Nanobody design against an archaeal DUF86 domain-containing protein

A binder for this site had to cover hydrophobic side chains while accommodating the charged ones lying among and beside them. The target was a DUF86 domain-containing protein from Archaea, possibly a single domain of it, and the site comprised a helical surface and an adjoining loop. Every structure and effect on binding described here came from a model's assessment of predicted interfaces, and none was measured.

Target sequence: MKADRERLAKIIGDIEKYFADLEVLDLRRQDLSEKRNFYAASMLLFSLLNRMIDLGEELVFMKKLSIPDSYKMIFTLLARGKIISQSQATKLIDLVHARNLLAHEYQDFGEEEVWEILQQVVVIKEFVDSAKNIIKSHKE

Starting nanobody: QVQLVESGGGLVQAGGSLRLSCAASGSSLSTYAVGWYRQAPGKQRELVAAIGLFGTINYADSVKGRFTLSRDNAKNTVYLQMNSLKPEDTAVYYCNVRFPSRYWGQGTQVTVSS

Predicted structure:
């Protein structure tokens, strides 16, 4: 209960910090041709997406939903439980796939893919807002 | 598409104040990271102040304590209050959606005379 809320608050804080770090980089698409920017953005995105998954896992646990058997199932369960909309779940599942791309070396993964992920992660703000509202209203 | 219109520039004596406005249409500014940039003649465009997606505000060291950035969601407008202006602050000031995609306004001239 109190420990669960502290864990959620920590995860949310980390997400907000990673967004702030990305915003400080102030990247344009062409800036990704510089390796320092490419690796900094890639690492920040990977960290951000892992905390997104962590937030989802904590919400599934706190709402006593089924045990997910995949990262994708986390967001499916949250939508079934009406914690997030189906539209949110679809976008967040797309980001799970993006996280997997960032975790592995791929021949076709480069600047354009990192730039596309940078455009997509803004949908996490709505998810964070939903989590904050749940924390405010949650009783144990 | 978001459209940005800056206003509030002009001529002011050193030590004076100006308030710049960046009004948006087409989309809500609350869904973007938004910033003010400036470009003096012969110099590169530089960040002055920014508000992040989650509301964190950052300032360039050269303007800290003198400039204040704020956002009015009801008016879909971001403001830059500029106090204790110096001749070095003379520039064209641009409002910009910084994250995720970049959209620029047309700019507004600020001229600070001694």
């Amino acid at each position: 209960m109190k420990a669960d809320r502290e864990r959620l608050a920590k995860i949310i804080g980390d997400i907000e910090k990673y967004f702030a770090d990305l915003e400080v980089l102030d990247l344009r698409r062409q800036d990704l041709s510089e390796k320092r920017n490419f690796y900094a953005a890639s690492m920040l995105l990977f960290s951000l997406l892992n905390r997104m998954i962590d937030l989802g896992e904590e919400l599934v646990f706190m709402k006593k939903l089924s045990i997910p058997d995949s990262y994708k199932m986390i967001f499916t369960l949250l939508a079934r439980g009406k914690i997030i909309s189906q539209s949110q779940a679809t976008k967040l599942i797309d980001l799970v796939h993006a996280r997997n791309l960032l975790a592995h070396e791929y021949q076709d993964f480069g600047e354009e893919e990192v730039w596309e992920i940078l455009q997509q992660v803004v949908v996490i703000k709505e998810f964070v807002d939903s989590a904050k509202n749940i924390i405010k209203s949650h009783k144990e | 598409q978001v459209q940005l219109v800056e206003s509030g520039g002009g001529l002011v004596q050193a030590g004076g104040s100006l308030r710049l406005s960046c009004a948006a249409s087409g989309s809500s500014l609350s869904t973007y990271a938004v910033g003010w940039y400036r470009q003096a003649p012969g110099k590169q465009r530089e960040l002055v102040a920014a508000i992040g997606l989650f509301g964190t505000i950052n300032y360039a060291d050269s303007v800290k304590g003198r400039f204040t950035l704020s956002r009015d969601n009801a008016k879909n407008t971001v403001y830059l209050q500029m106090n204790s202006l110096k001749p070095e602050d003379t520039a064209v000031y641009y409002c910009n959606v910084r994250f995720p995609s970049r959209y620029w306004g047309q700019g507004t001239q600020v001229t600070v005379s001694s």

Residues were numbered sequentially along each chain, without an antibody numbering scheme. In the starting model, binder L53 and F54 in CDR2 and F99 in CDR3 gathered around target F19. Binder P100 and S101 met target Q119, while binder R98 and R102 formed salt bridges with D26 in the target's loop. Each design was made from, and compared with, the best one so far, called the baseline.

1. F99->R + R102->N ranked lower than the starting design, which remained the baseline. In CDR3, F99 had rested against target F19, E23, L118 and V121, and R102 had paired with target D26 and lain alongside R28. The variant could not be placed reliably, so its contacts were unknown. Putting a charge into a largely hydrophobic patch and removing a salt-bridging charge were both plausible costs.

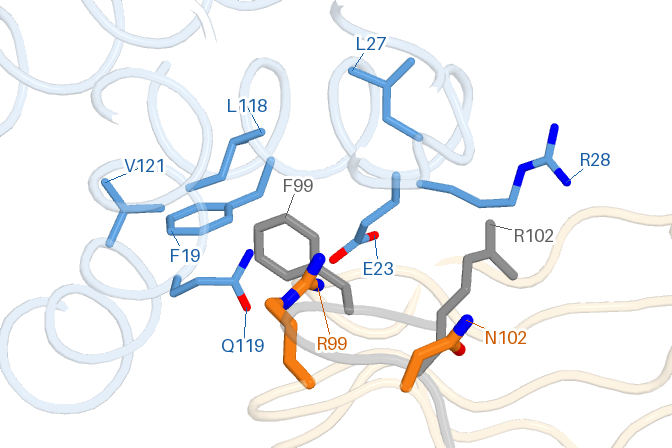
F99->R + R102->N laid onto the baseline pose near target F19, E23, R28 and L118, with old side chains gray, new ones orange and target residues blue. Each close-up shows one of several predicted models, with close polar atoms joined by dashes; the description keeps to bonds found in a majority of the models.

2. With G52->V + F54->I, predicted affinity was far lower, and neither change was kept. Both lay in CDR2, where G52 had only grazed target E23 but the F54 ring had contacted target E16, F19, K125 and V128. No dependable pose emerged. A branched isoleucine may have been a poor substitute for the flat ring, although valine could also have disturbed the loop.

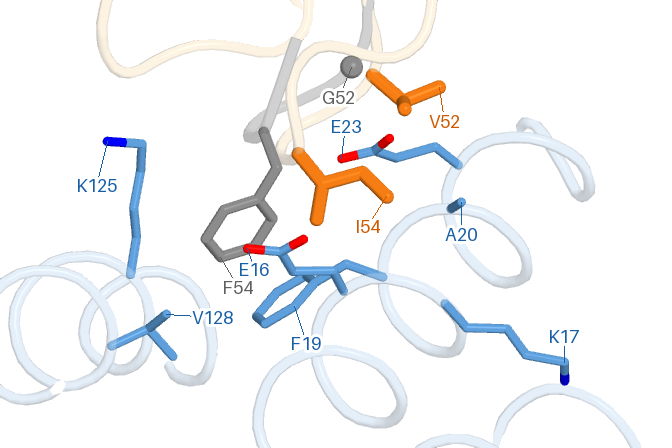
G52->V + F54->I laid onto the baseline pose, with target E16, F19, E23, K125 and V128.

3. T31->L + G52->P came out ahead in the prediction and became the baseline. In CDR1, T31 had brushed target V122, and leucine extended that light contact to K125 and E126. P52, like glycine, only skimmed target E23. Binder S101 gained contact with target W115, while binder A33 lost its packing on target E23, and binder Y37 and R98 lost hydrogen bonds to target D26 and E23, respectively. Leucine's longer nonpolar reach or a stiffer CDR2 may have outweighed those losses.

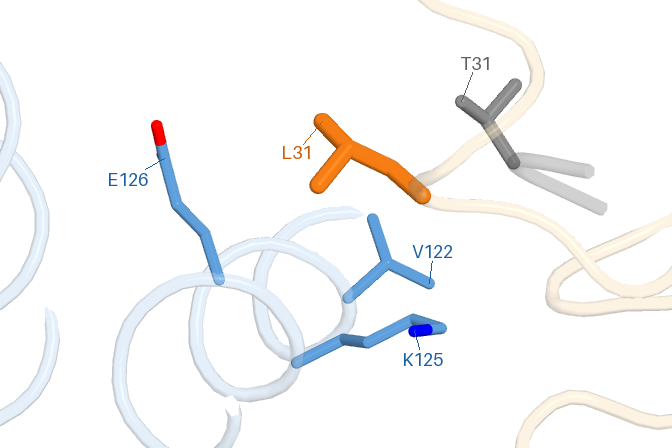
T31->L beside target V122, K125 and E126.

4. L29->I + S101->D ranked about level with the baseline and was not adopted. Position 29 in CDR1 had no lasting contact with the target in either form. In CDR3, aspartate stayed against target W115 but lacked serine's hydrogen bond to Q119, and binder R102 came close to the similarly charged target R28. The result suggested that the serine's hydrogen bond contributed little.

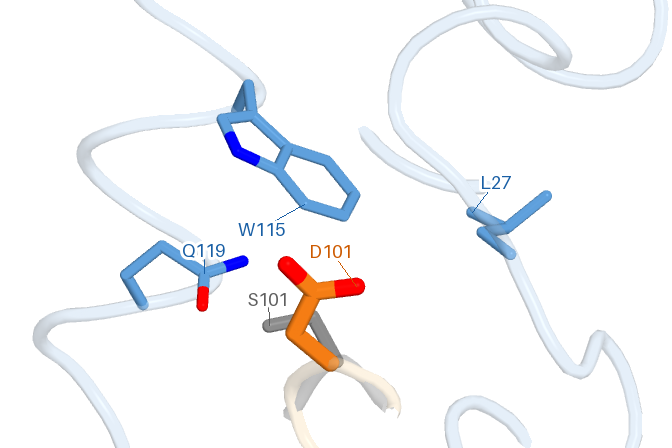
S101->D with target L27, W115 and Q119.

5. After P52->T + S101->P, the modelled interaction got weaker, so the baseline stood. T52 remained at the fringe of target E23. P101 lay against target L27 and W115 but made no hydrogen bond to Q119. Binder R102 exchanged its salt bridge with target D26 for a hydrogen bond to Q119, binder F99 shifted from target V122 to V121, and binder A33 regained target E23. Proline may have reshaped CDR3 unfavorably, though losing the CDR2 proline could also have mattered.

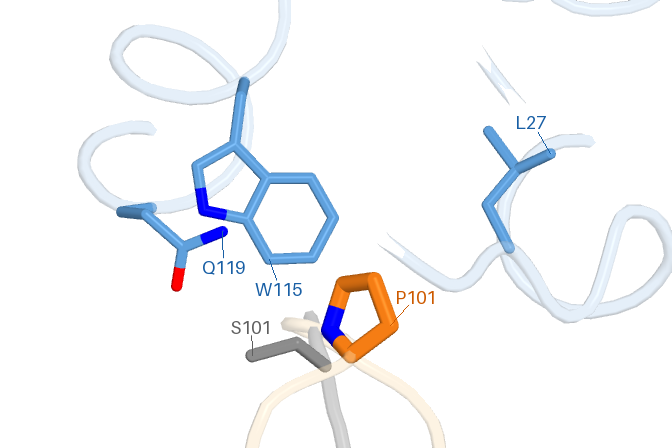
S101->P among target L27, W115 and Q119.

6. S30->F + F54->L underperformed in silico and was dropped. In CDR1, S30 had scarcely reached target K125, whereas phenylalanine settled against K125 and E126. L54 retained the ring's target partners, E16, F19, K125 and V128, and binder L53 gained target V122. These contacts did not explain the decline. Leucine may have fitted the same surface less closely, but its effect was not isolated.

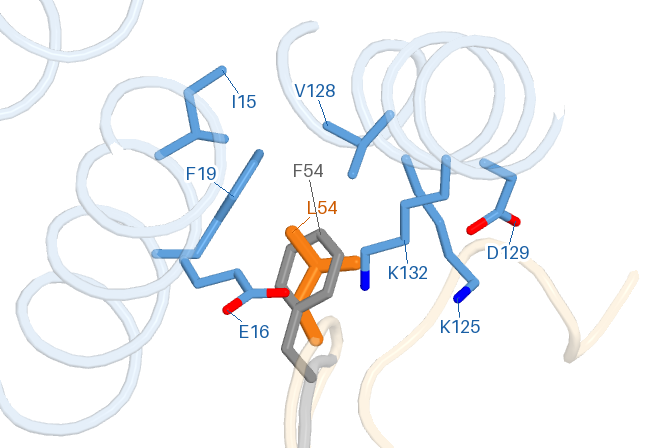
F54->L surrounded by target residues including E16, F19, K125 and V128.

7. R98->T + S101->W came out behind in the prediction, leaving the baseline in place. In CDR3, R98 was only marginally in contact with target D26 at this stage, as was its replacement. W101 kept a hydrogen bond to target Q119 and leaned on that residue, but lost serine's contact with W115. Removing a positive charge near an acidic residue, or adding so much bulk at 101, could have been responsible.

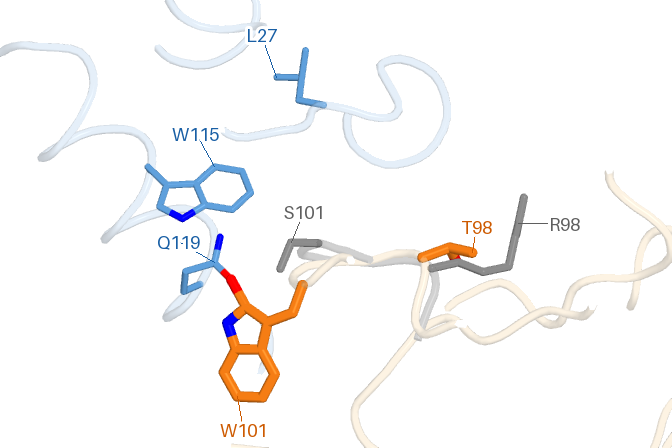
R98->T + S101->W with target L27, W115 and Q119.

8. For Y32->L + R102->K, predicted affinity was higher, and both changes were carried forward. Y32 in CDR1 had contacted target V122, while leucine had no consistent target partner. K102 preserved the salt bridge to target D26 and also nestled against D26 and R28. Lysine's slimmer charged tip may have suited this loop of opposite charges, although an indirect benefit from leucine within CDR1 was also possible.

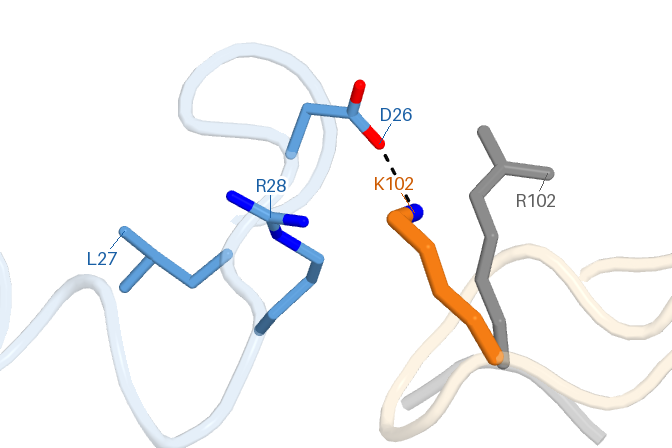
R102->K beside target D26, L27 and R28.

9. L31->T + F54->A ranked far lower and was discarded. L31 had been resting on target E126, and F54 had spanned target E16, F19, K125 and V128. The model found no trustworthy arrangement for the variant. Cutting the ring back to a methyl group probably left much of that surface uncovered, but the return to threonine at 31 may have added to the loss.

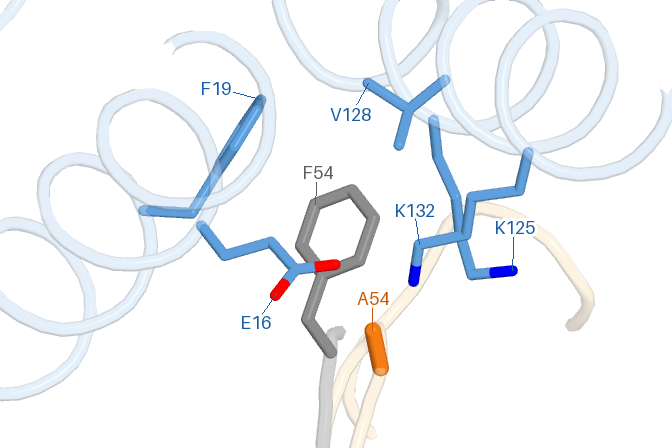
F54->A laid onto the baseline pose near target E16, F19, K125 and V128.

10. With S30->G + F54->Y, the modelled interaction got much weaker, and the baseline was retained. Glycine, like serine, only grazed target K125. Tyrosine still met target E16, F19 and K125 but no longer V128. Its hydroxyl may have been hard to accommodate beside that nonpolar residue, which would mean that an aromatic ring alone was insufficient. Added CDR1 flexibility from glycine could not be excluded.

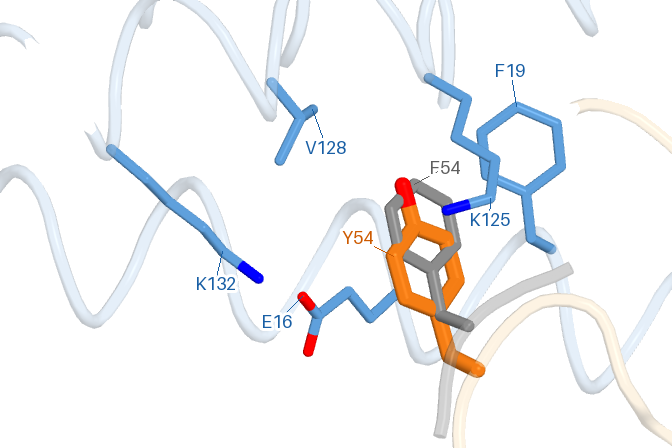
F54->Y with target E16, F19, K125, V128 and K132.

11. S28->P + A33->V outperformed the baseline in silico and replaced it. Both changes lay in CDR1, and neither serine nor proline at 28 held a contact with the target. A33 had only just reached target E23, whereas valine sat against it, and binder R98 recovered its salt bridge with target D26. Valine's extra methyl groups plausibly filled a small gap beside the glutamate, while proline may have steadied the loop.

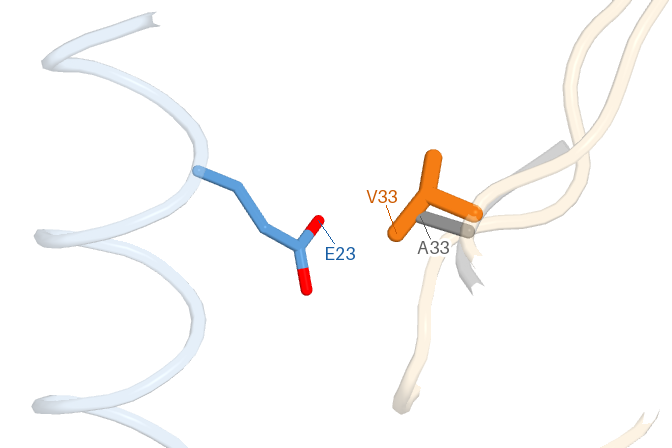
A33->V next to target E23.

12. L29->I + S101->D, repeated on the new baseline, left predicted affinity essentially unchanged and was not kept. Position 29 again had no stable target partner. Aspartate at 101 traded serine's hydrogen bond to target Q119 for contact with W115. As in design 4, that bond appeared dispensable.

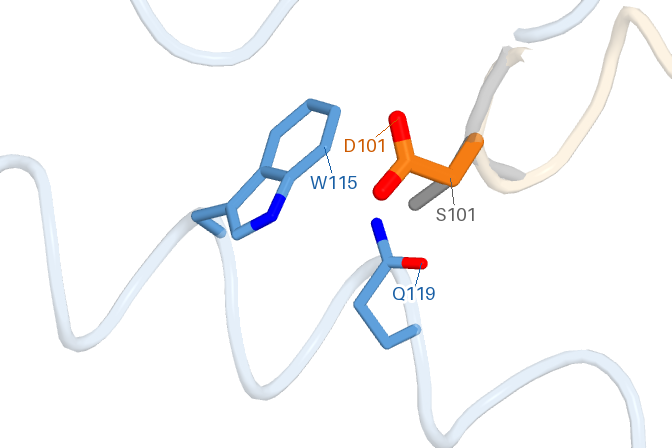
S101->D near target W115 and Q119.

13. L53->F + P100->N came out far behind in the prediction and was set aside. L53 had lain against target F19 and K125, with a backbone hydrogen bond to E23. P100 had contacted target Q119 and V122 and bonded to Q119 through its backbone. The variant's position was too uncertain to assign contacts. Crowding by the larger ring and loss of proline's constraint on CDR3 were both reasonable explanations.

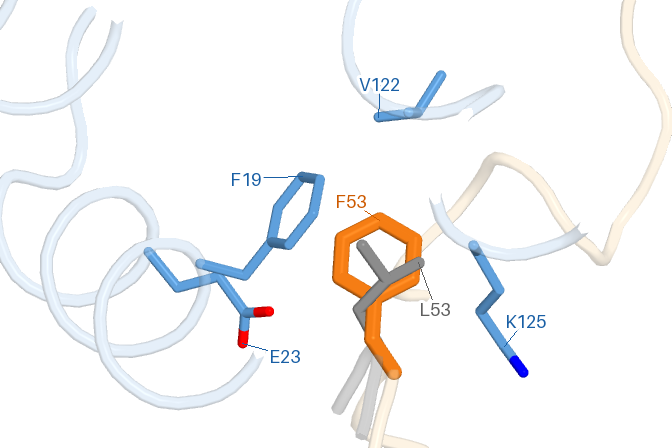
L53->F laid onto the baseline pose beside target F19, E23, V122 and K125.

14. L53->F + F99->V underperformed in silico by a wide margin, so the baseline held. F99 had covered target F19, L22, E23, L118 and V122, sharing F19 with binder L53. Again the complex could not be modelled with confidence. Valine was probably too short to cover that patch, but L53->F was also present in design 13, so the loss could not be assigned to position 99 alone.

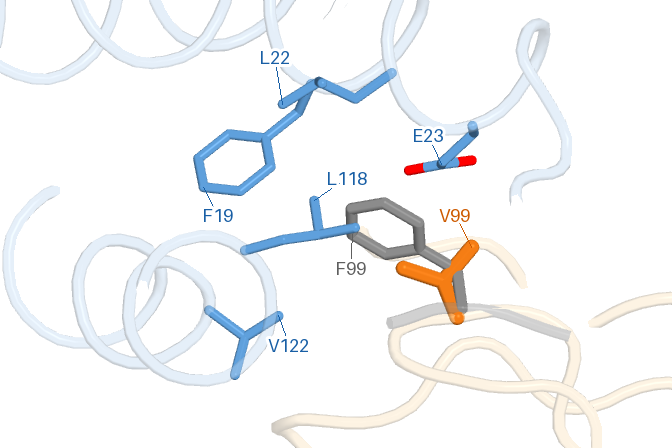
F99->V laid onto the baseline pose among target F19, L22, E23, L118 and V122.

15. T56->R + S101->D ranked about the same, and the baseline was unchanged. Position 56 in CDR2 made no persistent target contact with either side chain. D101 once more touched target W115 in place of bonding to Q119, and binder R98 lost its salt bridge to target D26. That bridge seemed to add little here, perhaps because binder K102 still paired with the same aspartate.

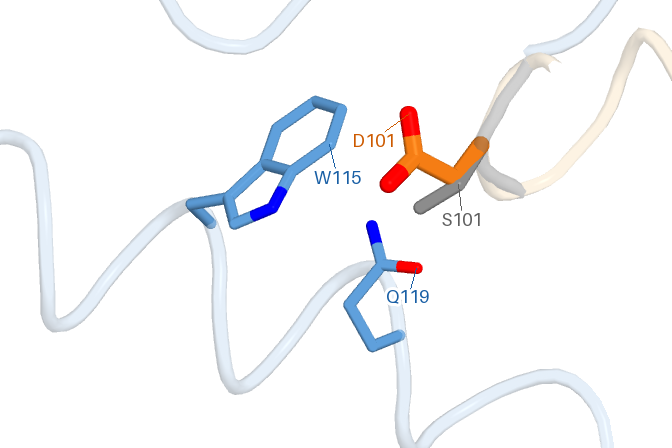
S101->D alongside target W115 and Q119.

16. L31->F + L53->I gave lower predicted affinity and was not adopted. L31 had stretched across target V122, K125 and E126, while phenylalanine contacted V122 and V123 instead. I53 preserved leucine's contacts with target F19 and K125 and its backbone bond to E23, and added packing against E23. Losing the reach toward target K125 and E126 may have been the cost, although isoleucine's different branching could also have contributed.

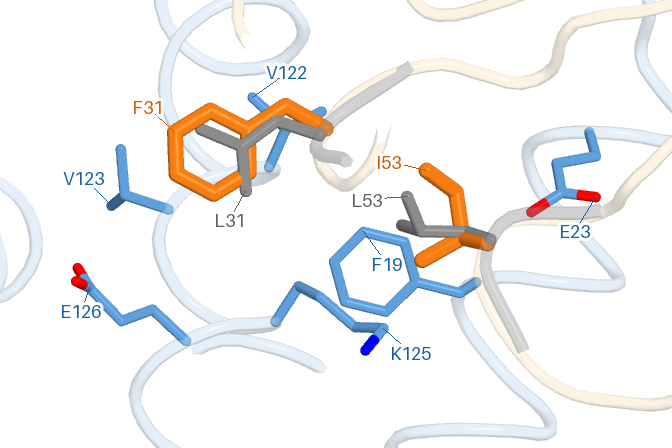
L31->F + L53->I with target F19, E23, V122, V123, K125 and E126.

The best design overall was design 11, which carried S28->P + T31->L + Y32->L + A33->V + G52->P + R102->K. It ranked far higher than the starting nanobody, and its interface was predicted with confidence.

Final nanobody: QVQLVESGGGLVQAGGSLRLSCAASGSPLSLLVVGWYRQAPGKQRELVAAIPLFGTINYADSVKGRFTLSRDNAKNTVYLQMNSLKPEDTAVYYCNVRFPSKYWGQGTQVTVSS

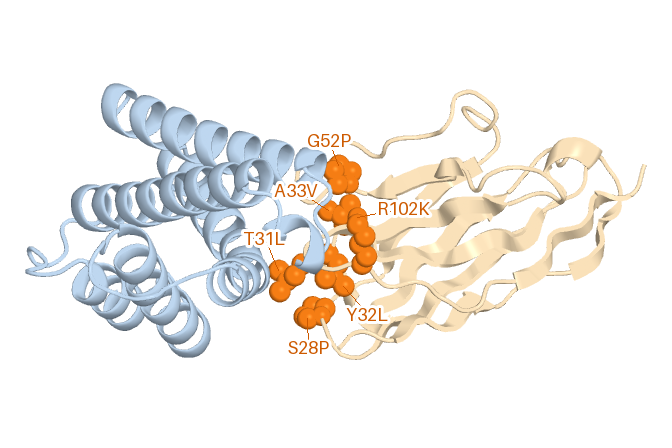
The whole final complex, with the target pale blue, the binder pale orange and side chains that differ from the start as orange spheres.

The predictions favored a hydrophobic core of binder L53, F54 and F99 around target F19, with the two rings extending toward target V128 and L118, respectively. Beside it, they favored moderately sized aliphatic side chains: binder L31 across target V122, K125 and E126, and binder V33 against target E23. Binder P100 met target Q119 and V122, and a positive side chain at 102, lysine in the best design, paired with target D26, supported less consistently by binder R98. Prolines at 28 and 52 and leucine at 32 accompanied gains with little direct contact, though each arrived with another change.

The changes to avoid, on these predictions, were replacements of the core residues, even by similar side chains. Every design that altered one ranked lower, including those with isoleucine, leucine, alanine or tyrosine at 54. Designs that removed the positive charge at 98 or 102, replaced P100, or put phenylalanine at 30 or 31 also fell behind, always alongside a second change. Binder positions 29 and 56 tolerated the changes tried, and 101 accepted serine or aspartate, whereas proline and tryptophan there appeared only in designs predicted to bind more weakly.